Reading an antibody interface with SpoIIID, variant by variant

The target is SpoIIID, a sporulation transcriptional regulator from Bacillota: MNDHIYQRVIDIARYIASTKATVRAAAEKFGVSKSTVHKDVTERLGAVHAGLYAEVQEVLQYNKEVRHLRGGDATRRKYKG

The starting binder is an antibody Fv: VH: QVQLQESGPGLVKPSETLSLTCTVSGFSISSKAWHWVRQAPGKGLEWLGVITPKGVTNYNTPFTSRLTISVDTSKNQFSLKLSSVTAADTAVYYCARQIAIALDHWGQGTLVTVSS VL: EIVLTQSPDFQSVTPKEKVTITCRASQSVGNYLHWYQQKPDQSPKLLIKHASTLQSGIPSRFSGSGSGTDFTLTINSLEAEDAATYYCQQDGSEPYTFGQGTKLEIK

Structure prediction before any mutation:
Amino acid sequence: MNDHIYQRVIDIARYIASTKATVRAAAEKFGVSKSTVHKDVTERLGAVHAGLYAEVQEVLQYNKEVRHLRGGDATRRKYKG
Amino acid sequence: QVQLQESGPGLVKPSETLSLTCTVSGFSISSKAWHWVRQAPGKGLEWLGVITPKGVTNYNTPFTSRLTISVDTSKNQFSLKLSSVTAADTAVYYCARQIAIALDHWGQGTLVTVSS
Amino acid sequence: EIVLTQSPDFQSVTPKEKVTITCRASQSVGNYLHWYQQKPDQSPKLLIKHASTLQSGIPSRFSGSGSGTDFTLTINSLEAEDAATYYCQQDGSEPYTFGQGTKLEIK
């Protein structure tokens, strides 16, 4: 992995871990495609920073779950209070 | 209550493999990240490596050729193997849990002595 | 590898005094710097995470500050139970590294 890609992977990962950003938000912030962000944090990150990889994977999983819950959860919150 | 407990032989002969297991209770090892750290007698803390539940590992540079960390989620355990040990590997070995990237919970530690 | 240098290595202190321990990183770690307390024959205990966030259950006399390369741990009004060795640790980059430790003893 060259130094430019290494630094981008780390910078994107730190941004996601600290802000809980979505892949889309990170792509916009760093001026890269969503597929590049996803590849950086799912395929490249683990090899260079396993601890940060674990943190980011939890954020990505949470964001996926919240997106599903927000769609159905908005209706459920009215029903459940 | 999250509890981490190291187990394994306290005495290992030079050139053999040091093998330890960390048993986690009160929390599922299927999330977060899990670390080994050691401390030689009278010395400071030395990070050895980390494993994620999916088996992604990173090791401290001096140990890359000798260290293997593994995880067994069905037993709620993770393990350390350090091959070709010498007296320099005598230390208290700690396992620890990563939360928000800090090591928030540590085992009590186990002394491993490398001696003939 | 990022080297963490603590100062002082050792300090003998009087109860109720303010104690400051510093940690300097050889390159920036952002706020990815944590502090641990280790009493004799015990495992390390997390005090401060992310430079300044006090861990749950830790007395408020402990505080942390700094970012980038220069960090401090402060103990306001030292108590006898605070006699221990203190370590900073960074995980902004792998390998994770610890400072060499600062031993506090009570006069």

The site is mostly helical. At the start, the heavy chain lies along the target from Gly46 to Glu58, while the light chain meets target Arg14 and the loop residue His49. Numbering runs sequentially along each chain, not by an antibody scheme. Every structure and effect here is a computational prediction, untested at the bench.

What happens with heavy-chain Val50→Gly / light-chain Tyr32→Ala / light-chain Asp91→Thr?

Result: This variant is predicted to be strongly deleterious. It yields no reliable bound structure. Alanine lacks the ring that light-chain Tyr32 rests against target Arg14, a plausible cost, though any of the changes could contribute.

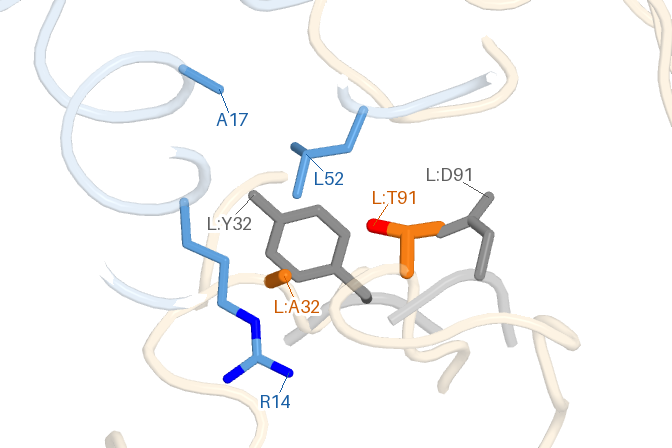
Light-chain Tyr32→Ala / Asp91→Thr near target Arg14, Ala17 and Leu52, with old side chains gray, new ones orange and target residues blue. Each close-up shows one of several predicted models, with close polar atoms joined by dashes; the text goes by what most predictions agree on, which may be fewer bonds.

How does heavy-chain Val50→Gln fare?

Result: The prediction is strongly deleterious. Valine only grazes target Ala50 and Gly51, yet with glutamine the complex cannot be placed confidently. Valine may help shape the binding surface from within the antibody.

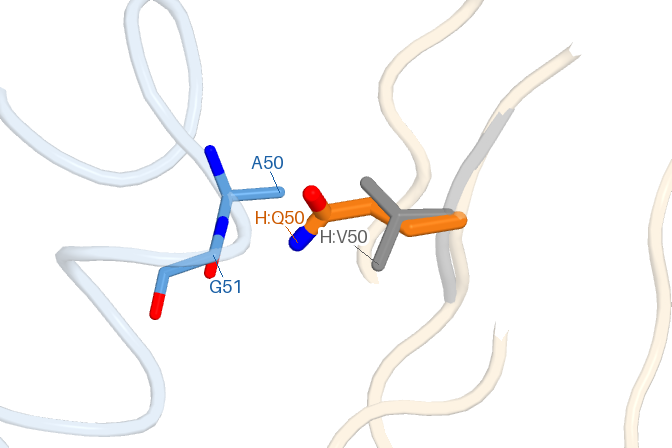
Heavy-chain Val50→Gln, overlaid on the earlier pose, beside target Ala50 and Gly51.

What does light-chain Ser93→Tyr do?

Result: It is predicted to be strongly beneficial, giving the best design so far. Serine in this CDR-L3 position hardly reaches target His49. Tyrosine lies against target Tyr6, Gln7, Ile10 and Arg14 and hydrogen-bonds to Gln7. Its broad ring and polar tip probably suit this mixed greasy and polar helix face.

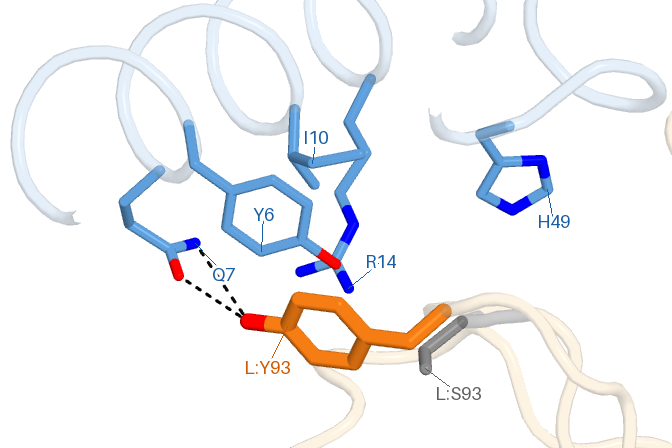
Light-chain Ser93→Tyr with target Tyr6, Gln7, Ile10, Arg14 and His49.

With Tyr93 carried forward, what about heavy-chain Ser31→Ala / heavy-chain Val56→Gln / light-chain Tyr96→His?

Result: The combination is predicted to be neutral and is not kept. Heavy-chain Gln56 gains a hydrogen bond to the target Gly46 backbone and trades packing on target Tyr53 for Ala50. Light-chain His96 loses most of tyrosine's contact with target His49, and heavy-chain Lys32 loses its backbone bond to target Glu58. Gains and losses may cancel.

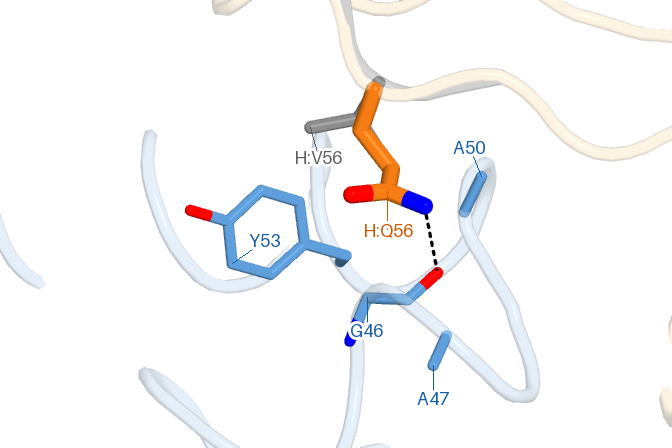
Heavy-chain Val56→Gln with target Gly46, Ala47, Ala50 and Tyr53.

What follows from heavy-chain Asn58→Phe / light-chain Gly92→Asp / light-chain Glu94→Lys?

Result: A strongly deleterious effect is predicted, with no trustworthy complex. The original residues all make hydrogen bonds: Asn58 to target Gly46, Gly92 to target Arg14, and Glu94 to target His49, Ala50 and Gly51. Bulk and charge shift together, so no single cause can be assigned.

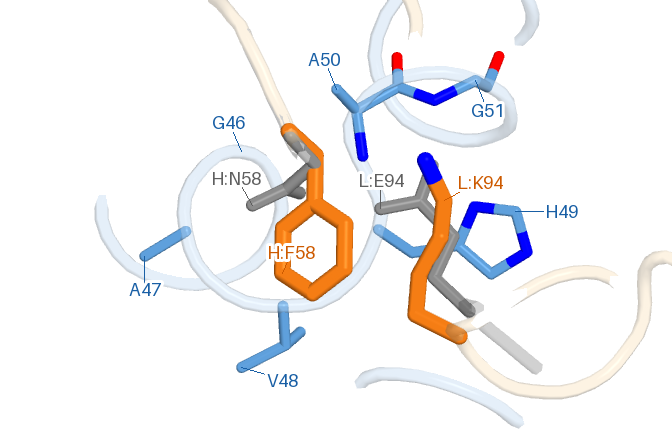
Light-chain Glu94→Lys / heavy-chain Asn58→Phe, overlaid on the earlier pose, along target Gly46 through Gly51.

How is heavy-chain Thr52→Asn received?

Result: It is predicted to be strongly deleterious. Asparagine keeps this CDR-H2 position's packing on target Ala50 and adds a bond to its backbone. However, heavy-chain Val56 leaves target Gly46 and Tyr53, and heavy-chain Lys32 loses its backbone bond to target Glu58. The local gain seems to cost the neighbors their fit.

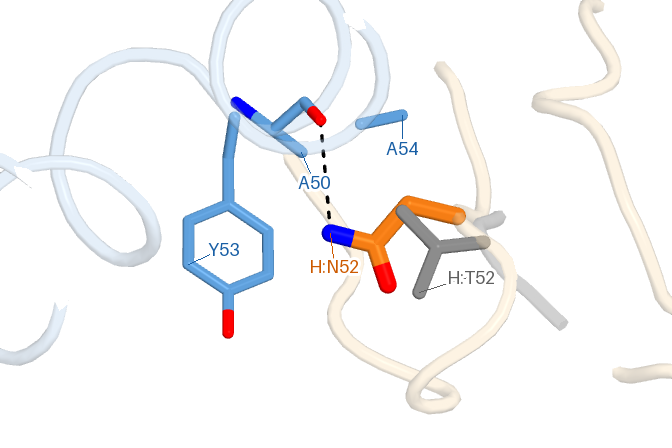
Heavy-chain Thr52→Asn with target Ala50, Tyr53 and Ala54.

What about light-chain Glu94→Trp?

Result: The predicted effect is strongly deleterious. Tryptophan leans on target Val48, giving up glutamate's bonds to His49, Ala50 and Gly51. Light-chain Gly92 also loses its bond to target Arg14, and heavy-chain Val56 its contact with target Tyr53, suggesting that the large ring displaces the binder.

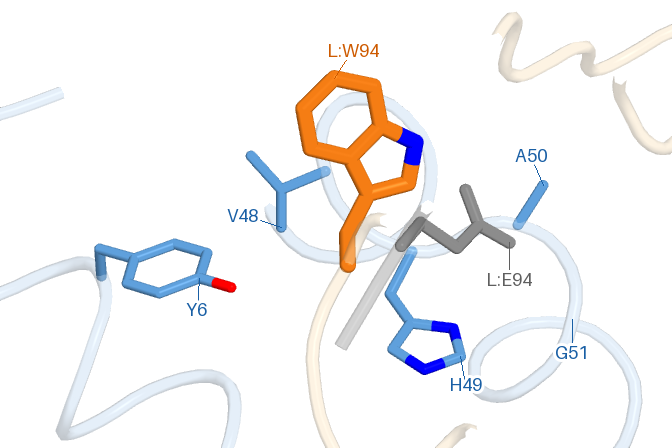
Light-chain Glu94→Trp with target Tyr6 and Val48 through Gly51.

What is the effect of light-chain Tyr32→Lys?

Result: This change is predicted to be strongly deleterious. The CDR-L1 ring against target Arg14 gives way to a side chain that merely brushes target Glu55. Heavy-chain Ala100 loses its bond to that glutamate, and heavy-chain Ile101 its packing on target Leu52. An aromatic face is probably a better neighbor for arginine than another positive charge.

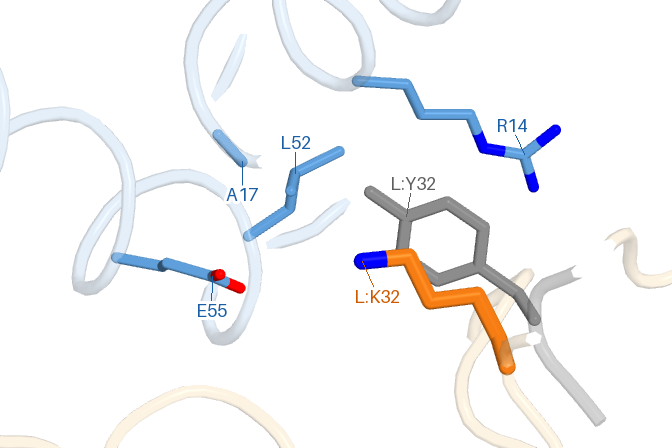
Light-chain Tyr32→Lys with target Arg14, Ala17, Leu52 and Glu55.

How does heavy-chain Thr57→Asn / heavy-chain Asn58→Asp / light-chain Glu94→Asp compare?

Result: Together they are predicted to be strongly deleterious. Heavy-chain position 57 stays peripheral, but Asp58 loses the bond to the target Gly46 backbone, perhaps because aspartate lacks asparagine's hydrogen-bond donor. Light-chain Asp94 touches target Val48 and His49 without glutamate's bonds. The individual costs cannot be separated.

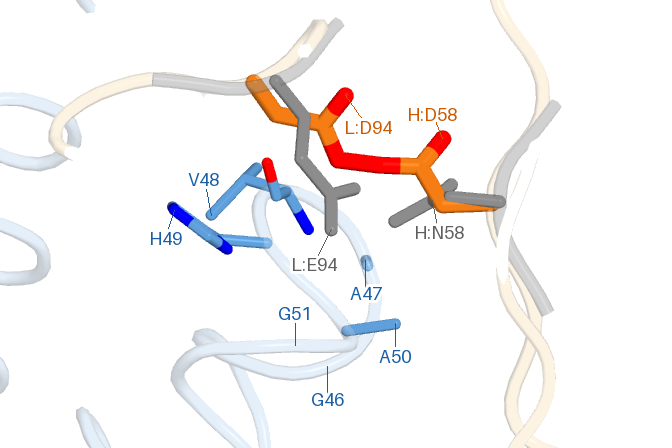
Light-chain Glu94→Asp / heavy-chain Asn58→Asp along target Gly46 through Gly51.

What does light-chain Glu94→Ser do?

Result: Serine is predicted to be beneficial and joins Tyr93 in the best design so far. It gives up glutamate's hydrogen bonds but stays against target His49. Heavy-chain Asn58 now packs on that histidine and bonds to the target backbone at His49 and Ala50. The smaller side chain may let this neighbor settle in.

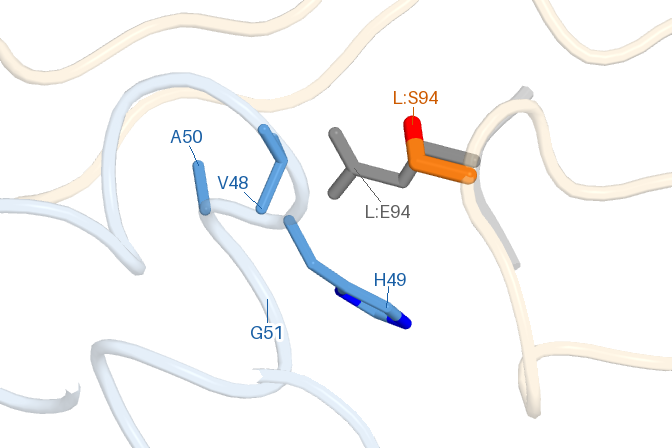
Light-chain Glu94→Ser with target Val48, His49, Ala50 and Gly51.

On that background, what about heavy-chain Ser31→Gly / heavy-chain Ile101→Leu / light-chain Gly92→His?

Result: The prediction is neutral, so the variant is set aside. Heavy-chain Leu101 adds contact with target Gly51. Target Arg14 gains a hydrogen bond with light-chain His92 and a salt bridge with light-chain Asp91. Possibly offsetting this, heavy-chain Lys32 and Asn58 lose hydrogen bonds, and light-chain Tyr93 loses packing on target Gln7.

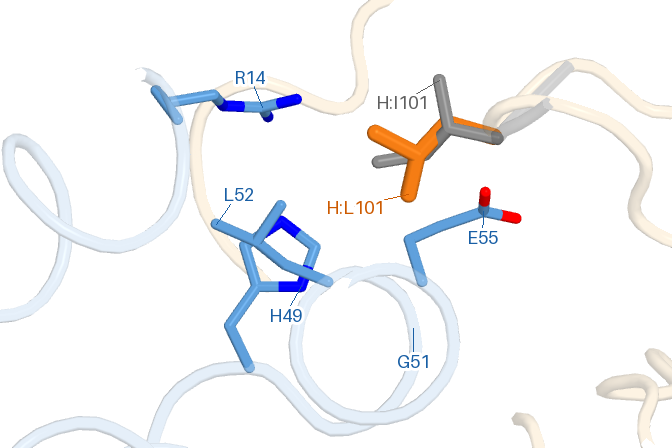
Heavy-chain Ile101→Leu with target Arg14, His49, Gly51, Leu52 and Glu55.

What comes of heavy-chain Ser31→Arg / heavy-chain Ile101→Leu / light-chain Ser94→Asp?

Result: This set is also predicted to be neutral and is not retained. Arg31 forms a salt bridge with target Glu58, which serine scarcely reaches, while Leu101 adds target Gly51 and Asp94 adds target Val48. Heavy-chain Asn58, however, loses its bonds to target Gly46 and His49, which may erase the benefit.

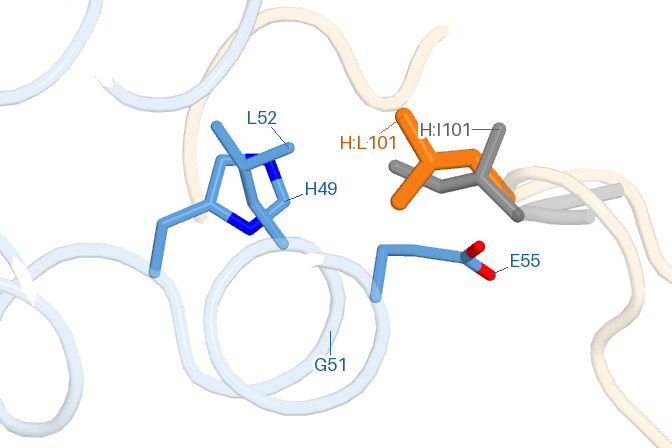
Heavy-chain Ile101→Leu with target His49, Gly51, Leu52 and Glu55.

How does light-chain Asp91→His fare?

Result: It is predicted to be deleterious. Either residue bonds to target His49 through its own backbone. Heavy-chain Asn58 loses its bond to that histidine's backbone, but the contacts offer no clear explanation.

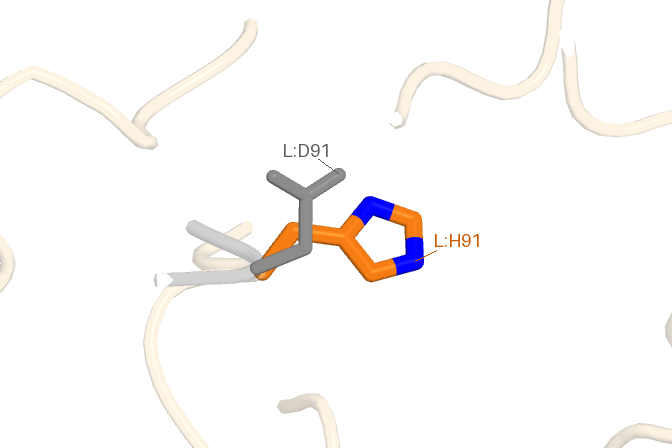
Light-chain Asp91→His, with no target residue near enough to draw.

What happens with heavy-chain Lys32→Tyr / heavy-chain Ile101→Val / light-chain Gly92→Phe?

Result: The variant is predicted to be strongly deleterious and has no dependable bound arrangement. Tyrosine cannot replace lysine's salt bridge to target Glu58, valine shortens the side chain against target Leu52, and phenylalanine adds bulk near target Arg14. Any of these could matter.

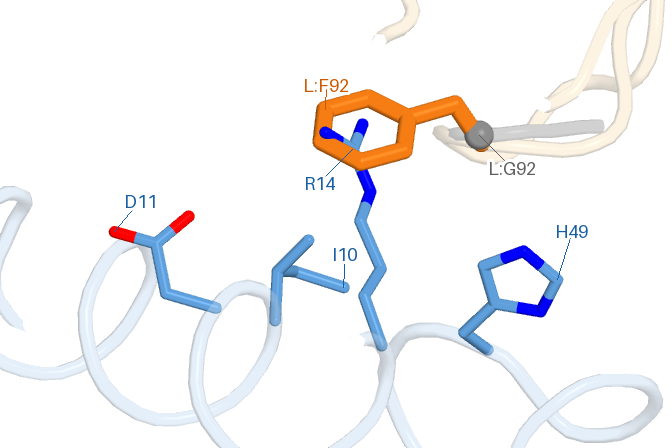
Light-chain Gly92→Phe, overlaid on the earlier pose, with target Ile10, Asp11, Arg14 and His49.

What is the effect of heavy-chain Ala100→Ser / heavy-chain Ile101→Thr / light-chain Asp91→Ser?

Result: These changes are predicted to be beneficial and are kept. The CDR-H3 pair retains its backbone bonds to target Glu55, Thr101 still meets target Leu52, and Ser91 still bonds to target His49. The gains lie elsewhere: heavy-chain Thr52 reaches target Ala54, heavy-chain Lys54 meets target Tyr53, and light-chain Tyr32 bonds to the target Ser18 backbone. Heavy-chain Lys32 and Asn58 give up hydrogen bonds. A subtle reseating may explain the benefit, which belongs to the set as a whole.

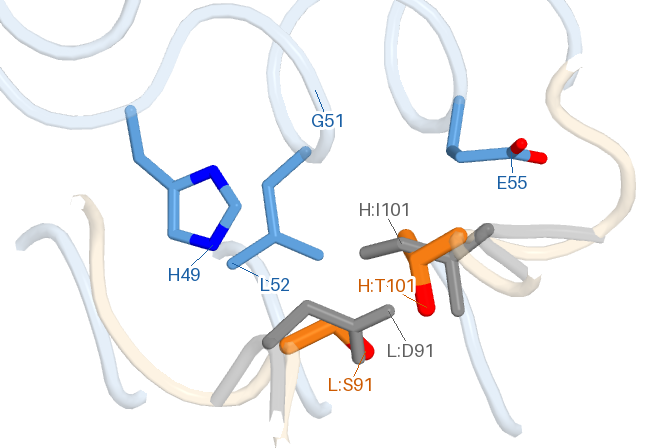
Heavy-chain Ile101→Thr / light-chain Asp91→Ser with target His49, Gly51, Leu52 and Glu55.

The best design overall combines heavy-chain Ala100→Ser / Ile101→Thr with light-chain Asp91→Ser / Ser93→Tyr / Glu94→Ser. It is predicted to be far better than the start, with a confidently modelled interface.

Its sequence is: VH: QVQLQESGPGLVKPSETLSLTCTVSGFSISSKAWHWVRQAPGKGLEWLGVITPKGVTNYNTPFTSRLTISVDTSKNQFSLKLSSVTAADTAVYYCARQISTALDHWGQGTLVTVSS VL: EIVLTQSPDFQSVTPKEKVTITCRASQSVGNYLHWYQQKPDQSPKLLIKHASTLQSGIPSRFSGSGSGTDFTLTINSLEAEDAATYYCQQSGYSPYTFGQGTKLEIK

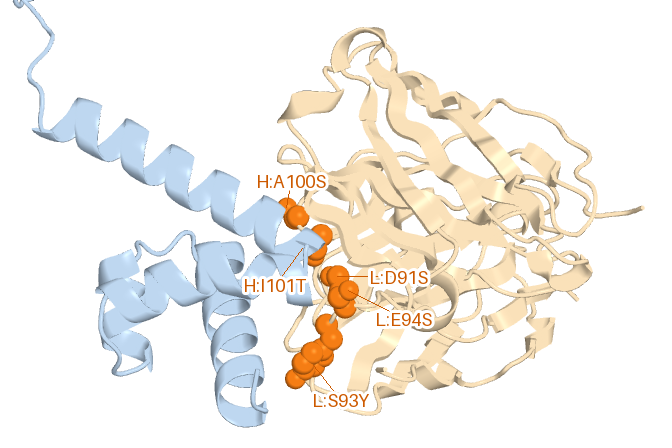
The final complex, target in pale blue and binder in pale orange, with side chains that differ from the start as orange spheres.

So what does SpoIIID want from a binder? On the light chain, the predictions favor tyrosines at 93, covering the target helix from Tyr6 to Arg14, and at 32, against target Arg14. Around target His49 they favor a small serine at light-chain 94, supported by light-chain Tyr96 and the backbone of position 91.

On the heavy chain, the favored design keeps Asn58's amide for the target backbone, and compact Thr52 and Val56 for the surface around target Ala50 and Tyr53. Heavy-chain Gln98 and the backbone at 100 and 101 hold target Glu55, while heavy-chain Lys32 supplies a positive charge for target Glu58. Small hydroxyl side chains at heavy-chain 100 and 101 and light-chain 91 are favored as a group.

The predictions argue against lysine at light-chain 32, histidine at 91 and tryptophan at 94, and against glutamine at heavy-chain 50 and asparagine at 52. A new contact is best judged by what it does to the rest of the interface.